Interviewer: The target is the EIIA component of an ascorbate-specific PTS system from Fusobacteriales, possibly just one domain of it: MLEKILEGNIQIMDSVSDWKESIRITGKPLLEKNIITENYIKAMIESIEKIGFYVILRENLAMPHARPEDGTLGTGVSLLKLNEPVYYGDSKVQLIFVLATKDANSHLETLMQLMELFQDDESIEKLINSKDYDEILEIIKKY

The starting binder is a nanobody, numbered sequentially along its chain: QVQLQESGGGLVQPGGSLRLSCAASGTSIKNKNLGWYRQAPGKERELVASILAFNFTDYAESVEGRFTISRDNVKNTLYLQMNSLKPEDTAMYYCRDLKSGSWGQGTQVTVSS

A model of the two together, with the target as the first chain:
């Protein structure tokens, strides 16, 4: 269930300075829990700088990630919800999900649950309009 | 109910290539969560590659850089391009609808000198 993997990893902020800062802030709960290393955050940013904003999966939503060898110590997901969008290139983003995976088999169920959430237009709209942690948690519990 | 049929397996030498196909019927594969699994003799089925909604792809470490998963929404077909094949890749290969759990019947890949 998404609720368990996101527990303690959900942050709500008004705004951030740029897309790099959005990734650092979103990754912080995973870093504090020793799920990722500082190098993992660096790797996500460098990958976007080299390749572009491939991490945007749909309007208003990005999912930064890197390879396990770039610094995952476990599997985890964190969410940053912004009240004001940050720009990833020309795209507005208010939902940033940082994904860390240890290996392909350990994260498939989590990814499928995330994909169900990401395809649900009503749920995404409710997440963007959420005012507090409890509202976000109620949406995520459906998955 | 999705129905899946694999094809394209065969006997190949180490270093060779094969392209597997999984023809789907009964529903569109657009934005579906699909995967290729393999089962070597005496082993459990293992996930080899996945393609999820938004074309998010992932690979088992043992095949990354050598295998490519893709889909053709017009032909309603899932593909696995397998390059630089090794004897360890010998297995029955299955495509799967990851949400419903439906399996194809499988296609044999044998890599031997």
């Amino acid at each position: 269930m998404l609720e368990k993997i996101l527990e303690g990893n959900i942050q709500i902020m008004d705004s951030v300075s740029d897309w790099k800062e959005s990734i650092r802030i979103t990754g912080k709960p995973l870093l504090e829990k020793n799920i990722i290393t500082e190098n993992y955050i660096k790797a996500m940013i460098e990958s976007i700088e080299k390749i572009g904003f491939y991490v945007i999966l749909r309007e208003n939503l990005a999912m930064p990630h890197a390879r396990p060898e770039d610094g995952t110590l476990g599997t985890g997901v964190s969410l940053l919800k912004l009240n004001e969008p940050v720009y990833y290139g020309d795209s507005k983003v208010q939902l940033i999900f940082v994904l860390a995976t240890k290996d392909a088999n350990s994260h498939l169920e989590t990814l499928m649950q995330l994909m169900e959430l990401f395809q649900d237009d009503e749920s995404i709209e409710k997440l963007i309009n959420s005012k507090d942690y409890d509202e976000i948690l109620e949406i995520i519990k459906k998955y | 109910q999705v129905q899946l049929q694999e094809s394209g397996g065969g006997l190949v030498q180490p270093g060779g290539s094969l392209r597997l196909s999984c023809a789907a019927s009964g529903t569109s594969i657009k934005n579906k969560n699909l995967g290729w699994y393999r089962q070597a003799p005496g082993k459990e089925r293992e996930l080899v590659a996945s393609i999820l909604a938004f074309n998010f792809t992932d690979y088992a470490e043992s095949v990354e850089g050598r295998f490519t998963i893709s889909r053709d929404n017009v032909k309603n077909t899932l593909y696995l391009q397998m390059n630089s094949l090794k004897p360890e890749d010998t297995a029955m290969y299955y495509c799967r609808d990851l949400k419903s759990g439906s399996w194809g019947q499988g296609t044999q890949v044998t890599v031997s000198s």

How does it sit?

Designer: Mostly with CDR2 against the target. Binder L52 lies on target L111 and M115, A53 on M115 and Q119, F54 on L57, F118 and Q119, and F56 on M63, H65 and L111. Binder N33 in CDR1 meets target M112, framework L47 meets L108, and L98 in CDR3 meets both. All structures and outcomes here are model predictions, with no experiment behind them.

Interviewer: Would S50D/L98I be considered affinity-maturing?

Designer: No, predicted affinity erodes sharply, so the starting design remains the parent. Binder position 50 in CDR2 only grazes target L108 with either residue, and I98 keeps leucine's partners, L108 and M112. These contacts don't explain the loss or say which substitution causes it.

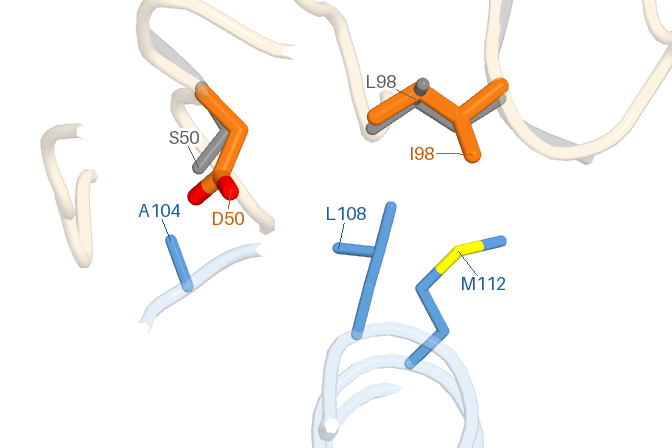
S50D/L98I near target A104, L108 and M112, with old side chains in gray, new ones in orange and target residues in blue. Here and below, any dashes link polar atoms that lie close in one sampled model; some don't hold up in repeat predictions, and the text doesn't count them.

Interviewer: Where does L98D stand relative to the parent?

Designer: Far behind in predicted binding. Binder L98 covers target L108 and M112, whereas the mutant cannot be placed reliably. Aspartate is short, so it probably brings its charge against those nonpolar side chains with little hydrocarbon to cover them.

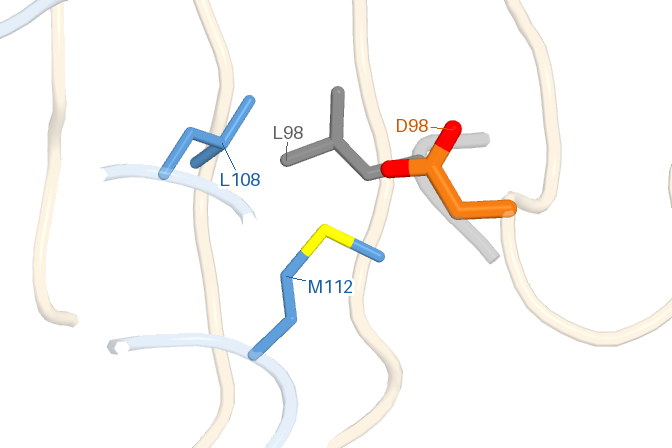
L98D with target L108 and M112.

Interviewer: Is N33V/F56S deleterious to binding?

Designer: Yes, severely, in the prediction, and no dependable binding arrangement emerges. In the parent, binder N33 touches target M112, and F56 rests against M63, H65 and L111. Serine could leave the ring's space empty, though the valine may also contribute.

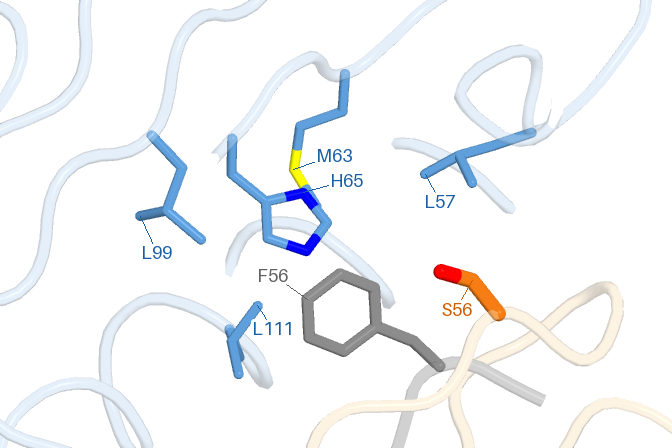
F56S with target L57, M63, H65, L99 and L111.

Interviewer: Before I put L52I on the order sheet, does it hurt binding?

Designer: Yes, predicted binding suffers. Both residues contact target L111 and M115, so the partners offer no explanation. Isoleucine branches closer to the backbone and may fit this spot in CDR2 less comfortably.

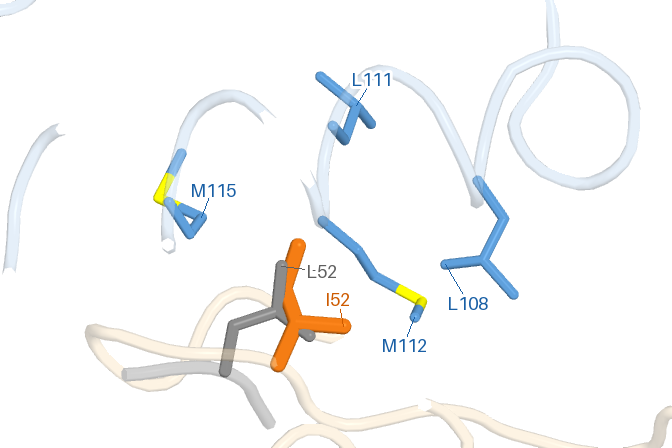
L52I with target L108, L111, M112 and M115.

Interviewer: Would N31R/L98W mature affinity?

Designer: No, modelled affinity falls. Binder N31 in CDR1 only skims target Q119, while R31 makes a hydrogen bond to it involving the backbone. W98 keeps target M112 but exchanges L108 for E109. Losing that nonpolar partner may outweigh the new bond, but the effects aren't separated.

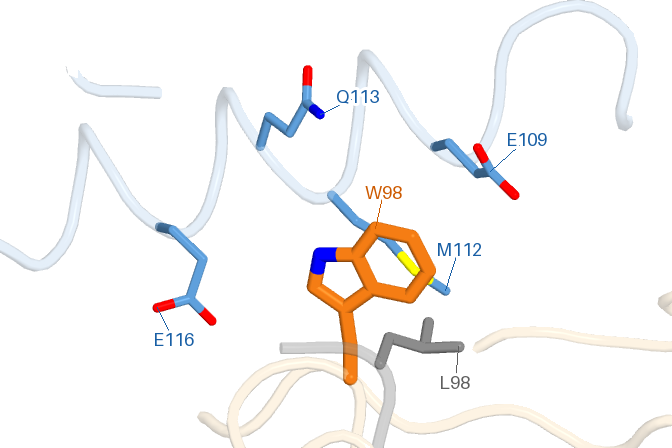
L98W with target E109, M112, Q113 and E116, the old binder overlaid on the new pose.

Interviewer: How does N33D/F54D compare with the parent?

Designer: It is predicted to trail far behind, with no trustworthy position on the target. The substitutions put negative charges where binder N33 meets target M112 and where F54 meets L57, F118 and Q119. Both spots are largely nonpolar, so either could be responsible.

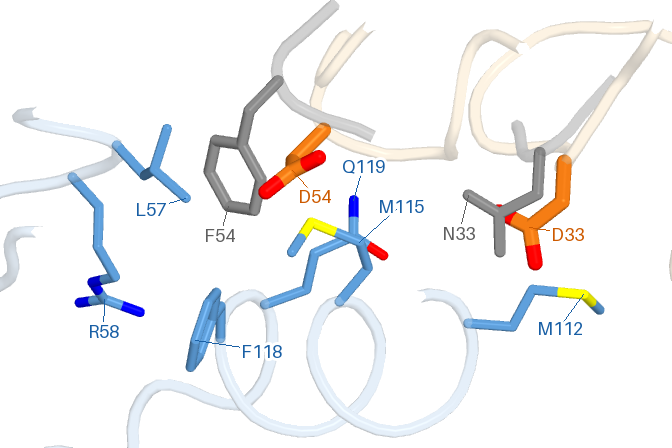
N33D/F54D with target L57, R58, M112, M115, F118 and Q119.

Interviewer: Is F54Y deleterious?

Designer: No, it is predicted to be advantageous, and it becomes the parent. The ring keeps target L57, F118 and Q119, adds M115, and now hydrogen-bonds to the backbone of F118, although binder A53 loses Q119. Tyrosine seems to preserve the aromatic fit while supplying a useful hydroxyl.

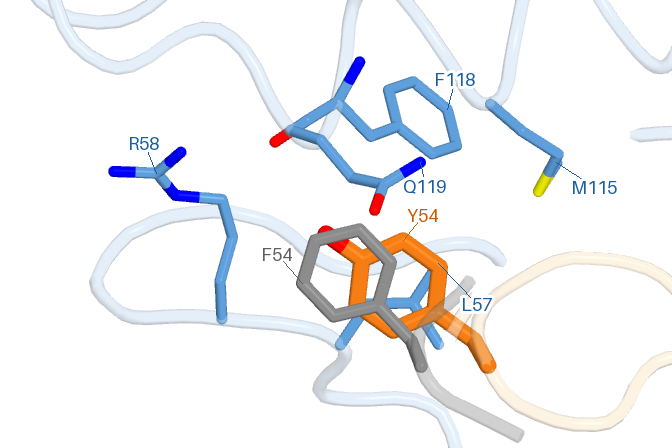
F54Y with target L57, R58, M115, F118 and Q119.

Interviewer: If I order N31Q/N33P, should I expect binding to suffer?

Designer: No, the pair is expected to help, and both substitutions carry forward. Binder Q31 still just brushes target Q119, and P33 touches M112 as asparagine does, so the contacts don't account for the gain. Proline might stiffen CDR1 or offer methionine a less polar surface, but neither substitution is assessed alone.

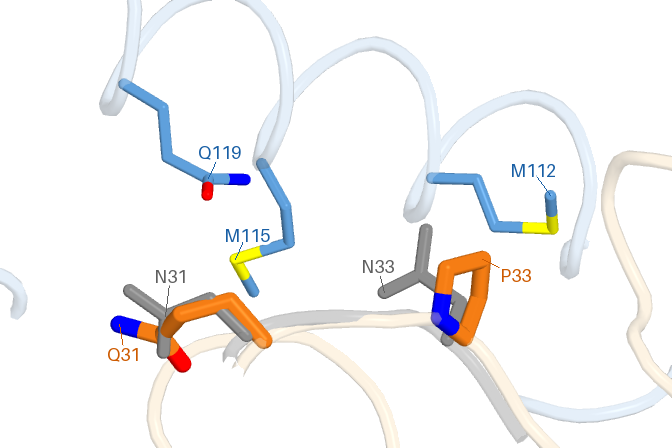
N31Q/N33P with target M112, M115 and Q119.

Interviewer: Would D58M/K99R count as affinity-maturing?

Designer: Yes, computed affinity improves, making this the new parent. Binder D58 in CDR2 hydrogen-bonds to the backbone of target A104 and N105, but sits near the negative D103. M58 gives up those bonds, removes the repulsion and nestles against target T101, A104 and L111. In CDR3, K99 forms a salt bridge with target E116, while R99 bridges both E109 and E116 and leans on M112. Either change could drive the gain, which comes despite binder S50 losing a hydrogen bond to target N105.

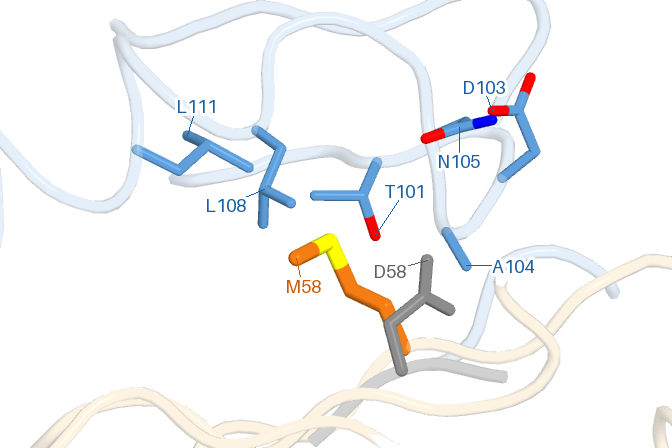
D58M with target T101, D103, A104, N105, L108 and L111.

Interviewer: Where does L52Y/Y59M stand against that parent?

Designer: Behind it in predicted binding. Binder Y52 adds target M112 to L111 and M115, but binder L98 loses M112. Meanwhile, the backbone hydrogen bond between binder Y59 in CDR2 and target A104 dwindles to a faint contact with M59. The larger ring may crowd the interface, or the lost bond may matter more.

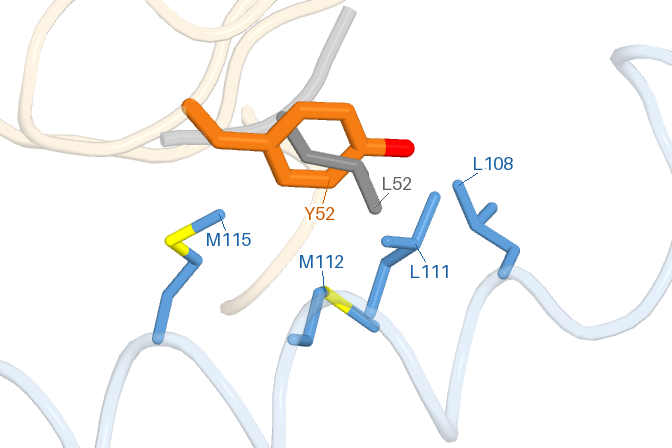
L52Y with target L108, L111, M112 and M115.

Interviewer: Is Y54L/L98F deleterious?

Designer: Yes, strongly so in the model. Binder L54 retains target F118 and Q119 but no longer reaches L57. F98 keeps target L108 and M112, while binder R99 loses its salt bridge to E109. Leucine may underfill the ring's site, although F98 could share the blame.

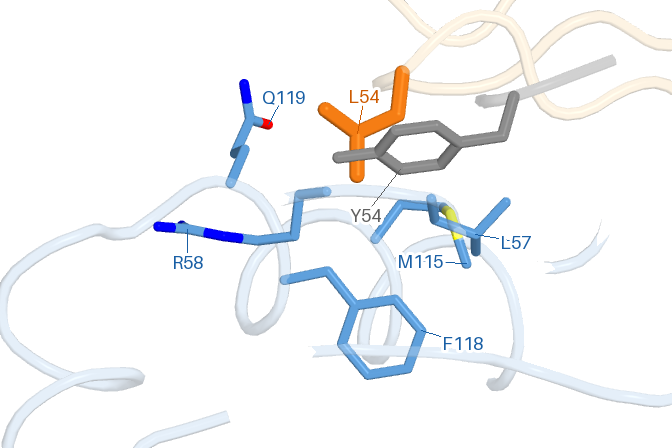
Y54L with target L57, R58, M115, F118 and Q119.

Interviewer: Before Y54D/Y59Q goes on the order sheet, does it hurt binding?

Designer: Yes, predicted binding suffers greatly, and the nanobody sits differently. Binder Q59 keeps the backbone bond to target A104. But D54 leaves target L57, F118 and Q119 for the target's own Y54, a hydrogen bond to H65, and a salt bridge and backbone hydrogen bond with R67. These polar contacts apparently cannot replace the original fit.

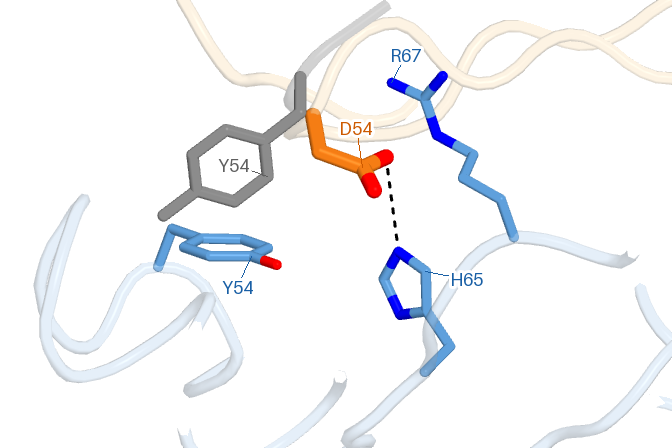
Y54D with target Y54, H65 and R67, the old binder overlaid on the new pose.

Interviewer: Would Y54R be an affinity-maturing change?

Designer: No, it erodes predicted affinity heavily. The arginine loses tyrosine's contacts with target L57, F118 and Q119 and lies against target R58, positive charge beside positive charge. Lost nonpolar contact and repulsion probably both count against it.

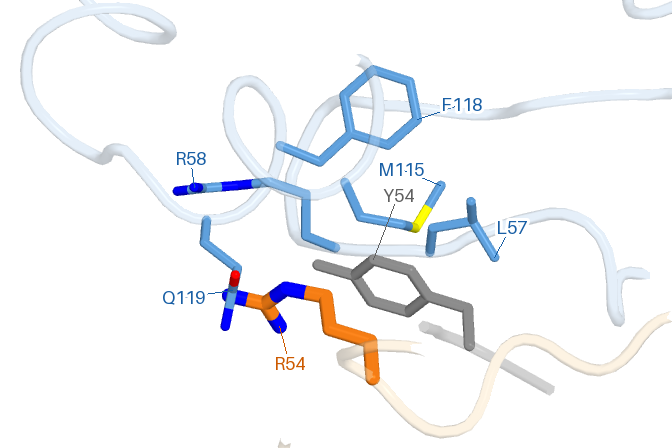
Y54R with target L57, R58, M115, F118 and Q119.

Interviewer: Where does Y54F/M58Y stand?

Designer: About level in predicted binding, so the parent stays. Binder F54 covers target L57, M115, F118 and Q119, and Y58 keeps methionine's partners, T101, A104 and L111. This suggests that the ring at 54 matters more than its hydroxyl, though Y58 could be offsetting a loss.

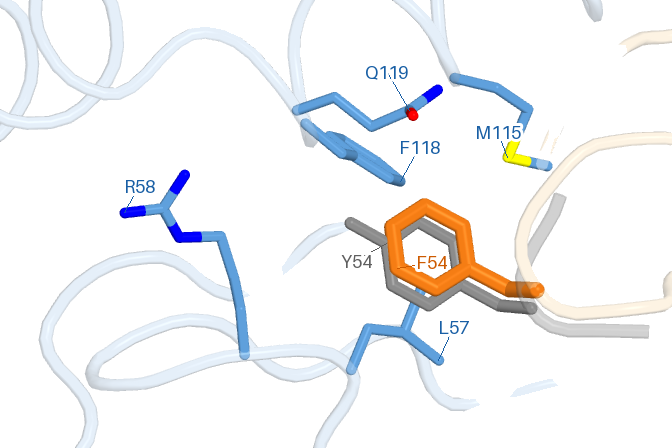
Y54F with target L57, R58, M115, F118 and Q119.

Interviewer: Is P33R/F56L deleterious?

Designer: Yes, the predicted loss is large, and the mutant's placement is unreliable. In this parent, binder P33 touches target M112, and F56 sits among M63, H65, L99, T101 and M115. Leucine may fill that pocket poorly, or arginine may be too bulky and polar beside M112.

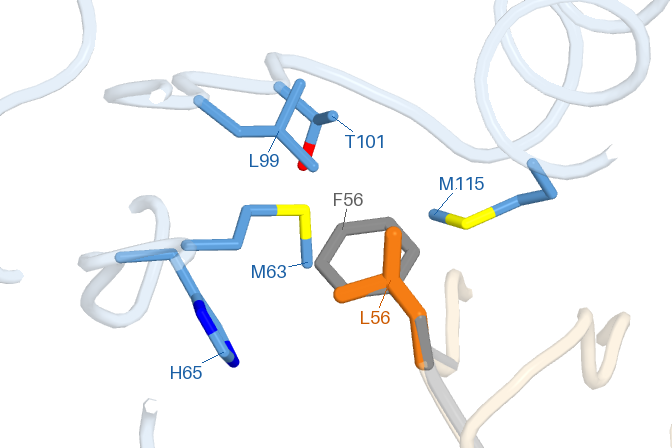
F56L with target M63, H65, L99, T101 and M115, the mutant overlaid on the parent's pose.

Interviewer: If I add F56Y/L98E to the order, does binding suffer?

Designer: No, it is predicted to be essentially neutral, and the parent is kept. Binder Y56 retains the ring's contacts and adds a hydrogen bond to target T101. E98 still lies against target L108 and M112. Glutamate's extra methylene may let it cover them while holding its charge farther away than aspartate can, or a gain at 56 may hide a cost at 98.

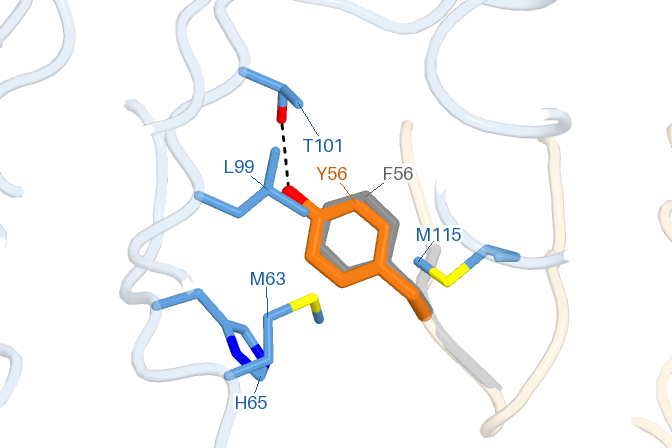
F56Y with target M63, H65, L99, T101 and M115.

Interviewer: Would A53Y/Y59F mature affinity?

Designer: No, computed affinity stays about flat, and neither substitution is adopted. Binder A53 touches only target M115, while Y53 also reaches M112 and hydrogen-bonds to E116. F59 preserves the backbone bond to target A104. However, binder L52 shifts away from target L111 and Y54 loses Q119, so gains and losses may cancel.

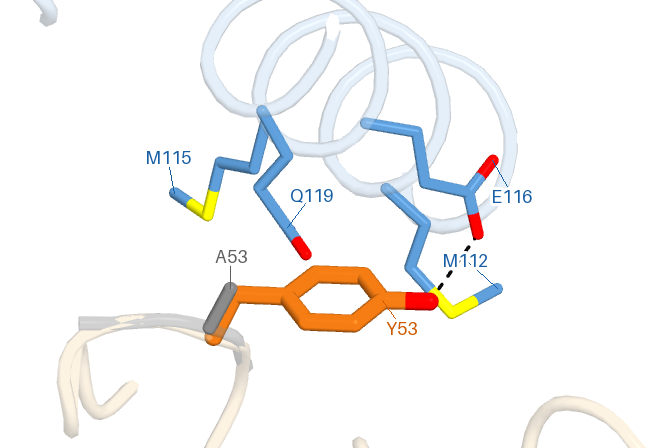
A53Y with target M112, M115, E116 and Q119.

Interviewer: How does A53T/R99K compare with the parent?

Designer: It falls far behind in predicted binding, and the nanobody shifts on the target. Binder T53 adds target Q119 to M115. K99 keeps the salt bridge to target E116 but loses E109 and M112. Arginine's broad charged group probably spans the glutamates better, though threonine's branching may also disturb CDR2.

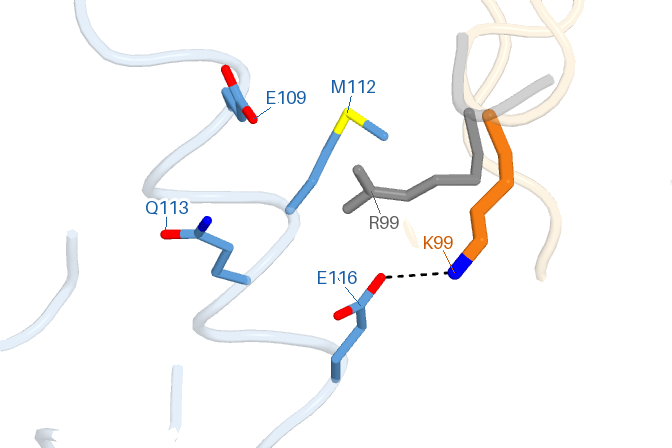
R99K with target E109, M112, Q113 and E116.

Interviewer: Which design comes out best overall?

Designer: The one carrying N31Q/N33P/F54Y/D58M/K99R. It is predicted to bind far better than the starting design, with a confidently modelled interface.

Its sequence is: QVQLQESGGGLVQPGGSLRLSCAASGTSIKQKPLGWYRQAPGKERELVASILAYNFTMYAESVEGRFTISRDNVKNTLYLQMNSLKPEDTAMYYCRDLRSGSWGQGTQVTVSS

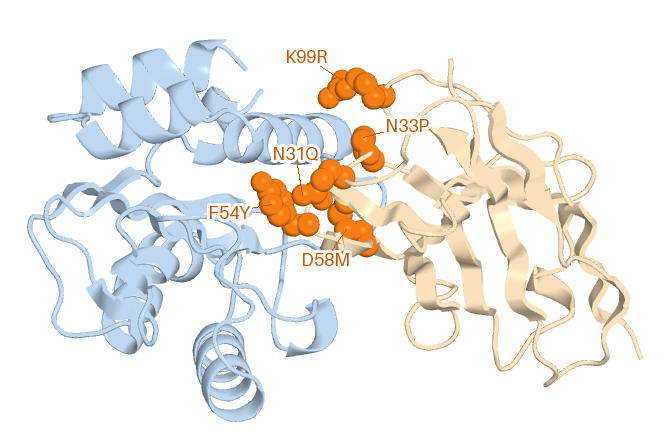
The whole final complex, with the target in pale blue, the binder in pale orange and side chains that differ from the start as orange spheres.

Interviewer: What does this target want from a binder?

Designer: The predictions favor a largely nonpolar CDR2 with aromatic rings at binder positions 54 and 56. Tyrosine, or phenylalanine in some contexts, suits 54, against target L57, F118 and Q119. Either ring appears to fit at 56, in the pocket around target M63, H65 and M115. Leucine is preferred at binder 52, over target L111 and M115, and is a sound choice at 98, over L108 and M112.

With less certainty, since they come from paired substitutions, the predictions favor binder P33 against target M112, a sizeable uncharged residue at binder 58 near target A104, and binder R99 between target E109 and E116. The backbone bond from binder 59 to target A104 also looks worth keeping.

They argue against charge at binder 54, isoleucine at 52, aspartate at 98 and, more tentatively, losing either aromatic ring to a smaller side chain. Extra hydrogen bonds do not reliably improve predicted binding, especially when the nonpolar fit is disturbed to make them.